# A minibinder for the Campylobacter copper chaperone PCu(A)C

The binder covers a patch of Campylobacter PCu(A)C made of several strands, a proline-containing loop, a neighboring short loop and the C-terminal tail. Every structure here is a model of the target and binder together, and every outcome is a prediction from such models, not a measurement.

Target sequence: MKKILSLCVLSSFILANEITINDPYVRQTPPNSKTTAFFMEIKNNSDKDVKLIKAQSSLSDTTEIHDHIMENGKKMMVQIPQITIKAHSSAILQPGGMHIMVLNLNQNITQDTKANLTLYFDDNSTIKLENINSKSIKK

Starting binder: DEEEKEKELKKKIVKTHKKVIKKYGKELGVSAKDKKKNKKILEFILDFFFDGSEEEAEAVAIEALKNDKLLEAIIIWLVKQYVEAEQ

Predicted complex (target, then binder):
């Protein structure tokens, strides 16, 4: 009886259809910058595609979801309505790629800055990230 | 023309980098005599403005073209970012 309970714990992991956020950070800003970005890995451990459709930051009332496109051989930043994370896959938000853009900053982002971020998905789920660290632009 | 603005910004960056290293290098922990390191720092600064991977860079470049003091402050900040990353 008690030895069979160990197998039930393993099946709990299999049934958890969830989004995992790995390595979230916000970029430190140069002087007079009014924008910054959040970067992370968004991992979808579920059997369904999910879409990140909105984000809210403690740093500003204005956030957007952005990507880069190639136009005439040059990278151009563009706003996109959503990021699709396919079932059993990851979306990588990284410099020069997809990111969560923060606009209308009223403070610089320094090495001491902590930020909160809420992610909203098309299935009405939310993920709250607290005390996100900043990172330098050089790494 | 956007190509002319990019050329103008590069020229200002090179000029301002030399000025920053001469004037603030000791405070920033960078010797003006270390030409090899200062070339690497300049490459890092140019990559910030022109690589296309830095989300903040376009807006910063527009304002830096208008304001030499701001460009100087940004370049000081970039030198600090480079030096701190080496530690």
């Amino acid at each position: 009886m008690k030895k069979i309970l160990s197998l039930c714990v393993l099946s709990s992991f299999i049934l958890a259809n969830e989004i995992t956020i790995n390595d979230p950070y916000v970029r430190q800003t140069p002087p007079n910058s009014k924008t910054t970005a959040f970067f992370m890995e968004i991992k979808n451990n579920s059997d369904k595609d999910v879409k990140l459709i909105k984000a809210q930051s403690s740093l500003s009332d204005t956030t957007e979801i952005h990507d880069h496109i190639m136009e005439n051989g040059k990278k151009m930043m563009v706003q996109i309505p959503q990021i699709t994370i396919k079932a059993h896959s990851s979306a990588i938000l990284q410099p020069g790629g997809m990111h969560i853009m923060v606009l209308n900053l009223n403070q610089n982002i320094t090495q001491d800055t902590k930020a909160n971020l809420t992610l909203y998905f098309d299935d009405n789920s939310t993920i709250k990230l607290e005390n996100i660290n900043s990172k330098s632009i050089k790494k | 023309d956007e190509e002319e603005k990019e050329k103008e910004l590069k020229k200002k960056i090179v000029k301002t980098h030399k000025k920053v290293i001469k004037k603030y290098g000791k405070e920033l922990g960078v010797s003006a005599k270390d030409k090899k390191k200062n070339k690497k720092i300049l490459e890092f600064i140019l990559d910030f403005f022109f690589d296309g991977s830095e989300e903040e860079a376009e807006a910063v470049a527009i304002e830096a073209l208008k304001n030499d003091k701001l460009l100087e402050a940004i370049i000081i900040w970039l030198v600090k970012q480079y030096v701190e990353a080496e530690q």

At the start, binder helix 4 lays W77 against target residues Q28 to P31, while F44 and F48 of helix 2 meet the target's tail at I137. The binder loop from G52 to E55 reaches across to the strands. Each round mutates the incumbent, the best design so far.

## Round 1: I74T/Q81L

On binder helix 4, I74 grazes target P31. Binder Q81 lies against target S136 and I137, hydrogen bonding to Q28 and the I137 backbone. The double mutant ranks worse than the starting design and is dropped.

T74 only brushes the target's prolines, and L81 keeps just a nonpolar contact with I137. Losing the glutamine's hydrogen bonds is a plausible cost, although the two mutations are not tested separately.

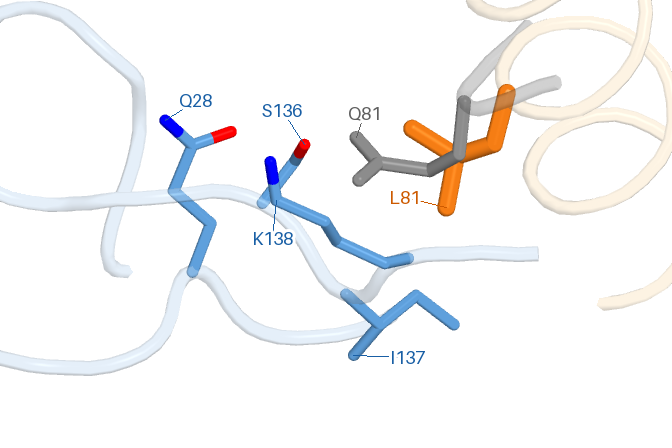
Q81L beside target Q28, S136, I137 and K138, with the old side chain gray, the new one orange and target residues blue. These views use one predicted model apiece and draw its polar contacts as dashes; the text counts only contacts that most of the models share.

## Round 2: E56Q/A59E

On binder helix 3, E56 forms a salt bridge with target R27, and A59 has no lasting contact. Computed binding goes up, and the double mutant becomes the incumbent.

Q56 trades the salt bridge for contact with target P30 and a hydrogen bond to the T35 backbone. E59 hydrogen bonds to target S33, T35 and the K34 backbone, and binder V60 now meets P30. Helix 3 appears better anchored to the target's loop, with either mutation or both responsible.

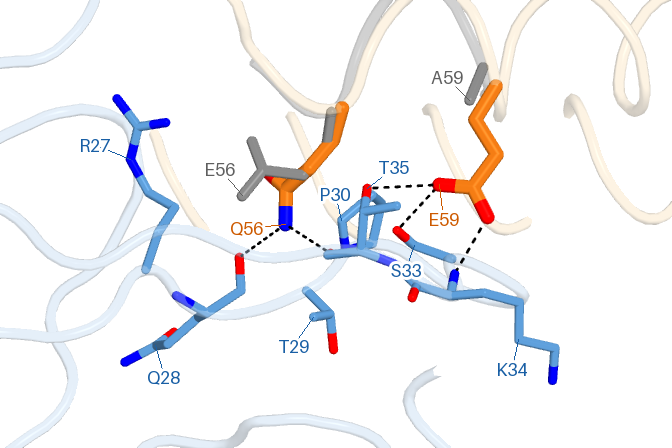
E56Q/A59E with target R27 to P30 and S33 to T35.

## Round 3: F44H/Q56A

Binder F44, on helix 2, rests against target I137 and K138. Binder Q56 touches target P30 and bonds to the T35 backbone. The pair is predicted to impair binding and is not kept.

H44 retains both neighbors and A56 still reaches P30, but the hydrogen bond is gone. Binder E55 also loses target H68 and G96 while gaining A37. The shorter side chain at 56 or the more polar ring at 44 could explain the decline.

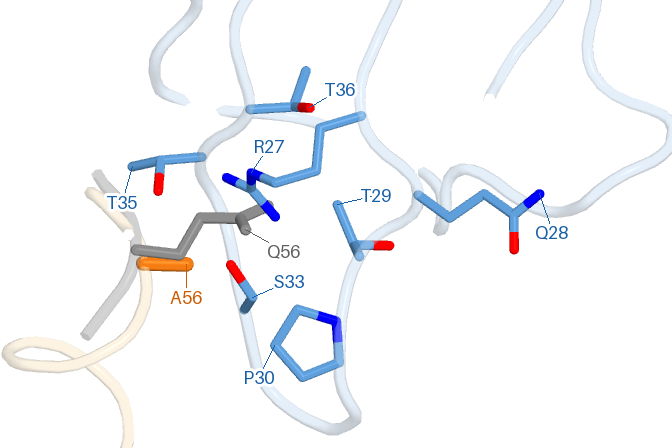
Q56A among target residues including P30, T35 and T36.

## Round 4: E59R

Binder E59 hydrogen bonds to target S33, T35 and the K34 backbone. With arginine, predicted affinity is lower, so glutamate stays.

R59 finds no stable partner, and binder V60 slips off target P30. A carboxylate can accept hydrogen bonds from hydroxyls and backbone amides, whereas arginine is a donor and may be repelled by target K34. This single mutation supports a real role for E59.

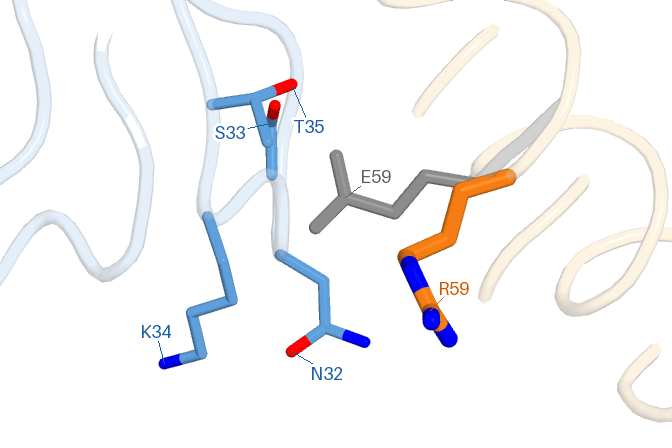
E59R next to target N32, S33, K34 and T35.

## Round 5: V60Y

Binder V60, on helix 3, sits against target P30 and S33. The tyrosine variant scores below the incumbent and is discarded.

Y60 keeps both contacts and adds a hydrogen bond to S33, but binder E59 loses its own bond to that serine. Links from binder E6 to target K74 and from binder S53 to target K75 also disappear. The large ring probably disturbs more than its new bond repays.

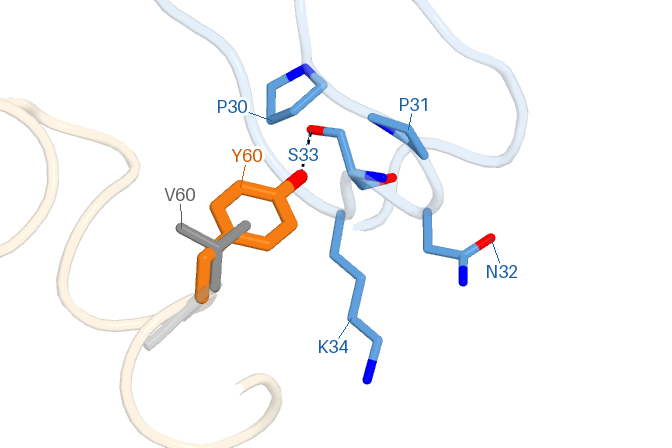
V60Y with target P30 to K34.

## Round 6: F44Q/W77F

Binder F44 contacts target I137 and K138. Binder W77 spans target Q28 to P31 and I137, and hydrogen bonds to the T29 backbone. Computed binding goes down, and the incumbent stands.

Q44 no longer holds the tail. F77 preserves most of the packing but misses Q28 and, lacking the indole NH, cannot bond to T29. Either site could account for the loss.

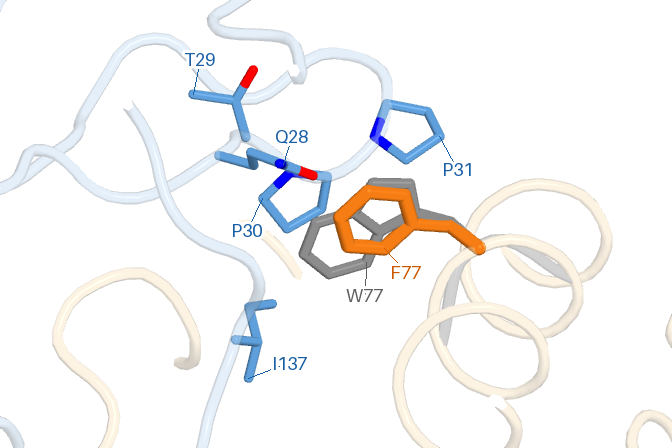
W77F against target Q28 to P31 and I137.

## Round 7: I74V

Binder I74 leans on target P31 in the incumbent. Shortening it to valine leaves predicted binding about the same, and I74 is retained.

V74 still reaches P31, so the extra carbon seems unimportant. Elsewhere, binder Q56 gains target T36 and binder E55 loses its salt bridge with R27, with no evident net effect.

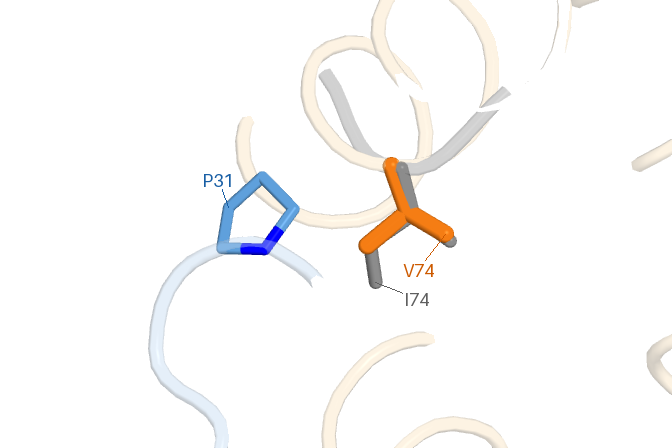
I74V beside target P31.

## Round 8: S53D/W77Y

Binder S53, in the loop, hydrogen bonds to target K75 and pairs backbone to backbone with G96. Binder W77 bridges the target's proline loop and I137. This variant ranks far worse and is rejected.

D53 touches G96 but makes neither hydrogen bond. Y77 still bonds to the T29 backbone, yet loses Q28 and I137, and binder Q81 loses its bond to Q28. The indole's full breadth may be needed to join loop and tail, though the damage at 53 could matter as much.

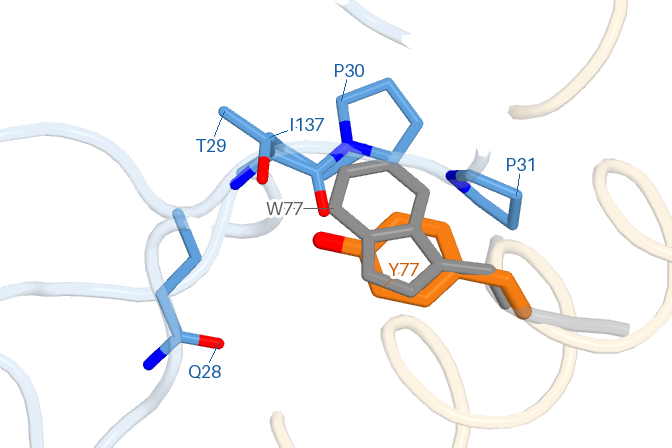
W77Y with target Q28 to P31 and I137.

## Round 9: D51S/Q56M

Binder D51, in the loop, has no persistent target contact, while Q56 meets target P30 and the T35 backbone. Together the mutations are predicted to improve binding, and both are carried forward.

S51 only skims target K75. M56 gives up the hydrogen bond but lies along target T29, P30, T35 and T36. A flexible nonpolar chain plausibly suits the proline ring and threonine methyl groups. Removing the charge at 51 may contribute too.

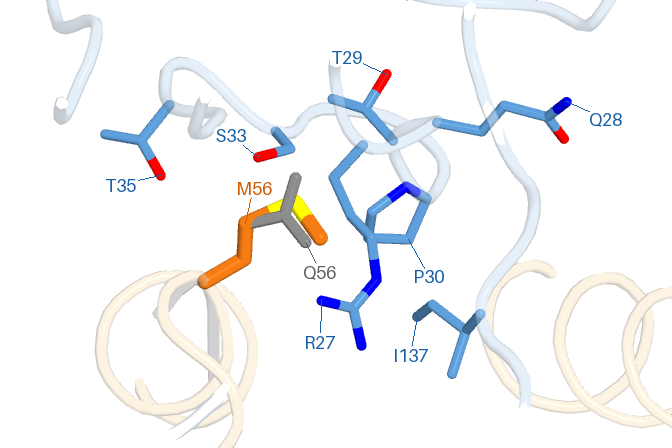
Q56M among target residues including T29, P30 and T35.

## Round 10: S53K

Binder S53 bonds to target K75 and, through its backbone, to G96. The lysine variant ranks level with the incumbent and is not adopted.

K53 loses the K75 bond but keeps the backbone pairing and rests against G96. Binder M56 shifts from target T35 and T36 toward R27. The bond to K75 looks dispensable.

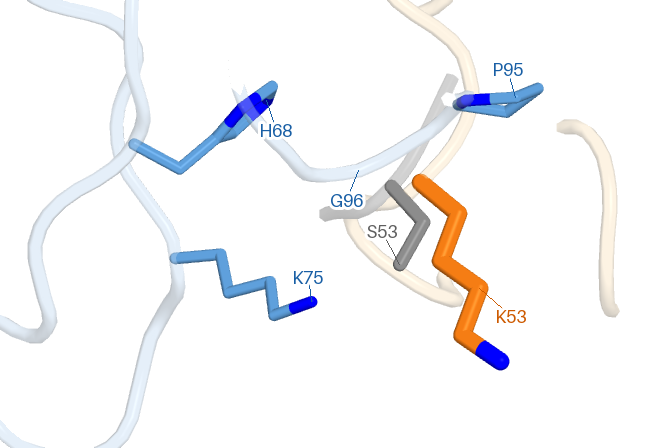
S53K near target H68, K75, P95 and G96.

## Round 11: K10R

Binder K10, on helix 1, makes no sustained contact with the target. Computed binding is essentially unchanged, and lysine stays.

R10 does not engage the target either, so a neutral result is unsurprising for a swap that preserves charge.

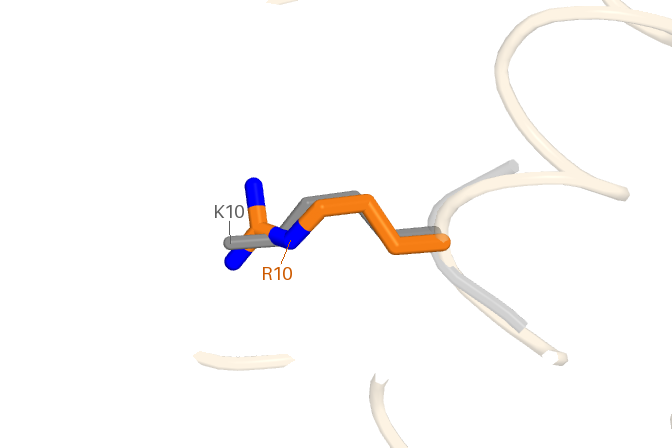
K10R, with no target residue near enough to draw.

## Round 12: S53K/A85S

Binder S53 holds target K75 and G96, and binder A85, near the end of helix 4, touches target K138. Predicted affinity is about the same, so neither mutation is kept.

K53 behaves as in round 10, with the same shift of binder M56. S85 adds contact with target K139, but reaching this last residue of the tail apparently brings little.

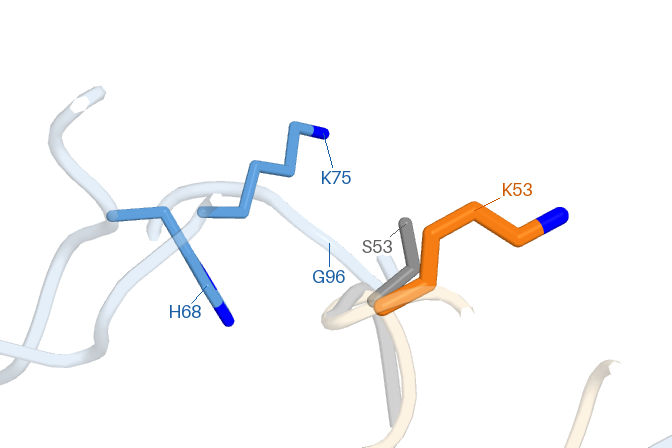
S53K alongside target H68, K75 and G96.

## Round 13: S51F

Binder S51 makes only glancing contact with target K75. Phenylalanine scores below the incumbent, and serine remains.

F51 does not settle on the target. Binder S53 loses its bond to K75 and binder M56 loses T36, although binder E54 and V60 gain contacts. A bulky ring with no partner may unsettle the loop, but the contacts give no firm explanation.

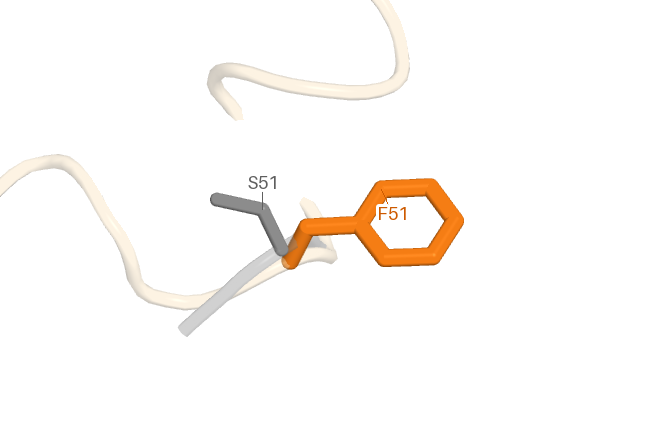
S51F, with no target residue within drawing range.

## Round 14: E6Y/E55K

Binder E6, on helix 1, forms a salt bridge with target K74. Binder E55 lies among target A37, F39, H68, M77, H99 and M101, and bonds to the G96 backbone. The pair is predicted to impair binding and is dropped.

Y6 has no stable partner. K55 touches only target T35, M77 and M101, and binder S53 loses its bonds to K75 and G96. The lost salt bridge, a loop displaced by lysine, or both may be responsible.

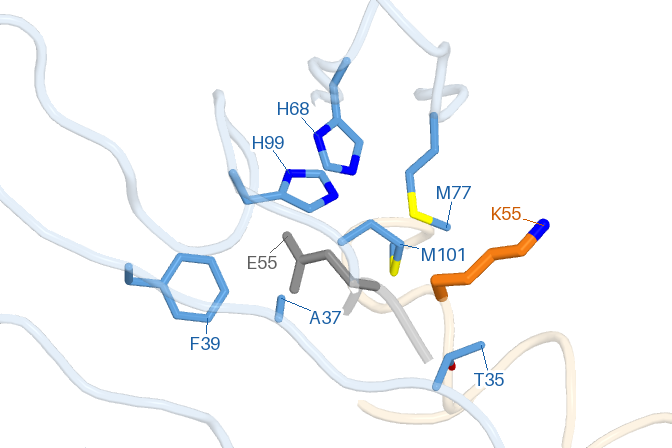
E55K with target T35, A37, F39, H68, M77, H99 and M101.

## Round 15: E55P

Binder E55, just before helix 3, reaches the target's cluster of histidines and methionines and bonds to the G96 backbone. Predicted affinity is higher with proline, which joins the incumbent.

P55 touches only target T36 and A37. Nearby, binder S53 gains target P95 and binder E54 settles against R27 and I137, while the K75 bond and some binder M56 contacts go. Contacts alone do not explain the gain. Proline may stiffen the entry to helix 3, and it may spare the cost of partly burying a charge, which both glutamate and lysine would pay.

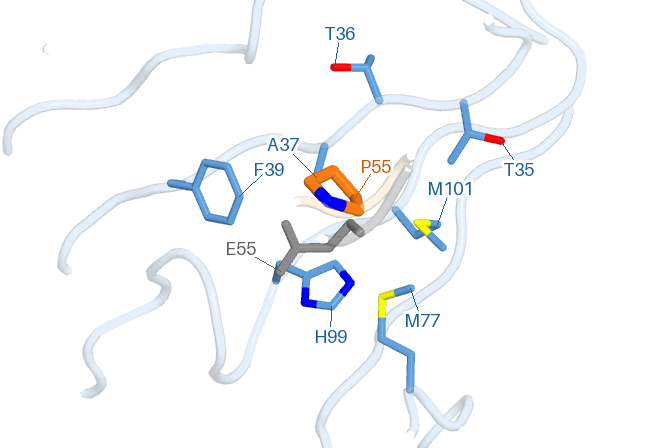
E55P among target residues including T36, A37, F39 and M77.

## Round 16: E54R

Binder E54, in the loop, forms a salt bridge with target R27 and also touches I137. Computed binding goes down sharply, and the incumbent keeps its glutamate.

R54 puts a positive charge close to R27, and binder S53 loses both its P95 contact and its backbone bond to G96. Repulsion in place of attraction probably pushes the loop out of position.

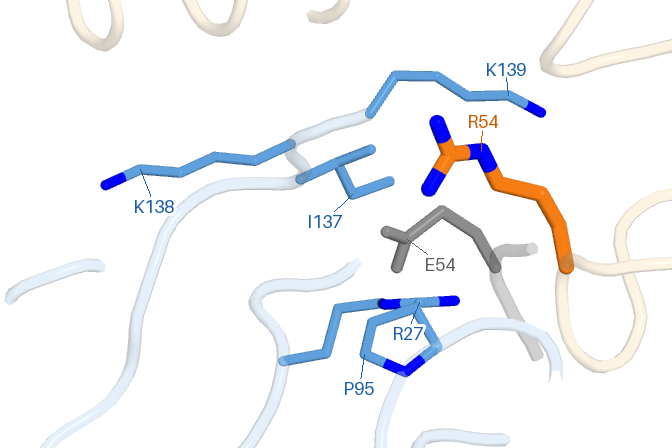
E54R near target R27, P95 and I137 to K139.

## The final design

The best design overall comes from round 15. It carries D51S/E55P/E56M/A59E, ranks far better than the start, and has a confidently predicted interface.

Final binder: DEEEKEKELKKKIVKTHKKVIKKYGKELGVSAKDKKKNKKILEFILDFFFSGSEPMAEEVAIEALKNDKLLEAIIIWLVKQYVEAEQ

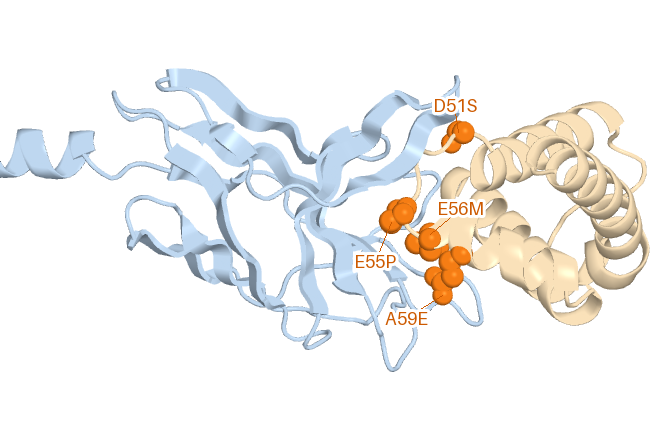
The whole final complex, with the target pale blue, the binder pale orange and side chains that differ from the start as orange spheres.

## What this target wants from a binder

The predictions favor a binder that holds the target's proline loop and tail together. Binder W77 does this with a broad ring and a hydrogen bond to the T29 backbone, supported by the Q81 amide and by F44 and F48 against target I137. Replacements at 44, 77 and 81 rank worse, though always in double mutants, and F48 is untested.

On binder helix 3, they favor a flexible nonpolar chain at 56 against target P30, glutamate at 59 for target S33 to T35, and compact valine over tyrosine at 60. In the preceding binder loop, they favor small serine at 51, a backbone at 53 that pairs with target G96, an acid at 54 facing target R27, and proline at 55. Binder positions 10, 74 and 85 tolerate the conservative swaps tried, and 53 tolerates lysine.

The changes to avoid, by these predictions, are bulky rings at binder positions 51 and 60, and positive charge at 59, probably at 55, and above all at 54.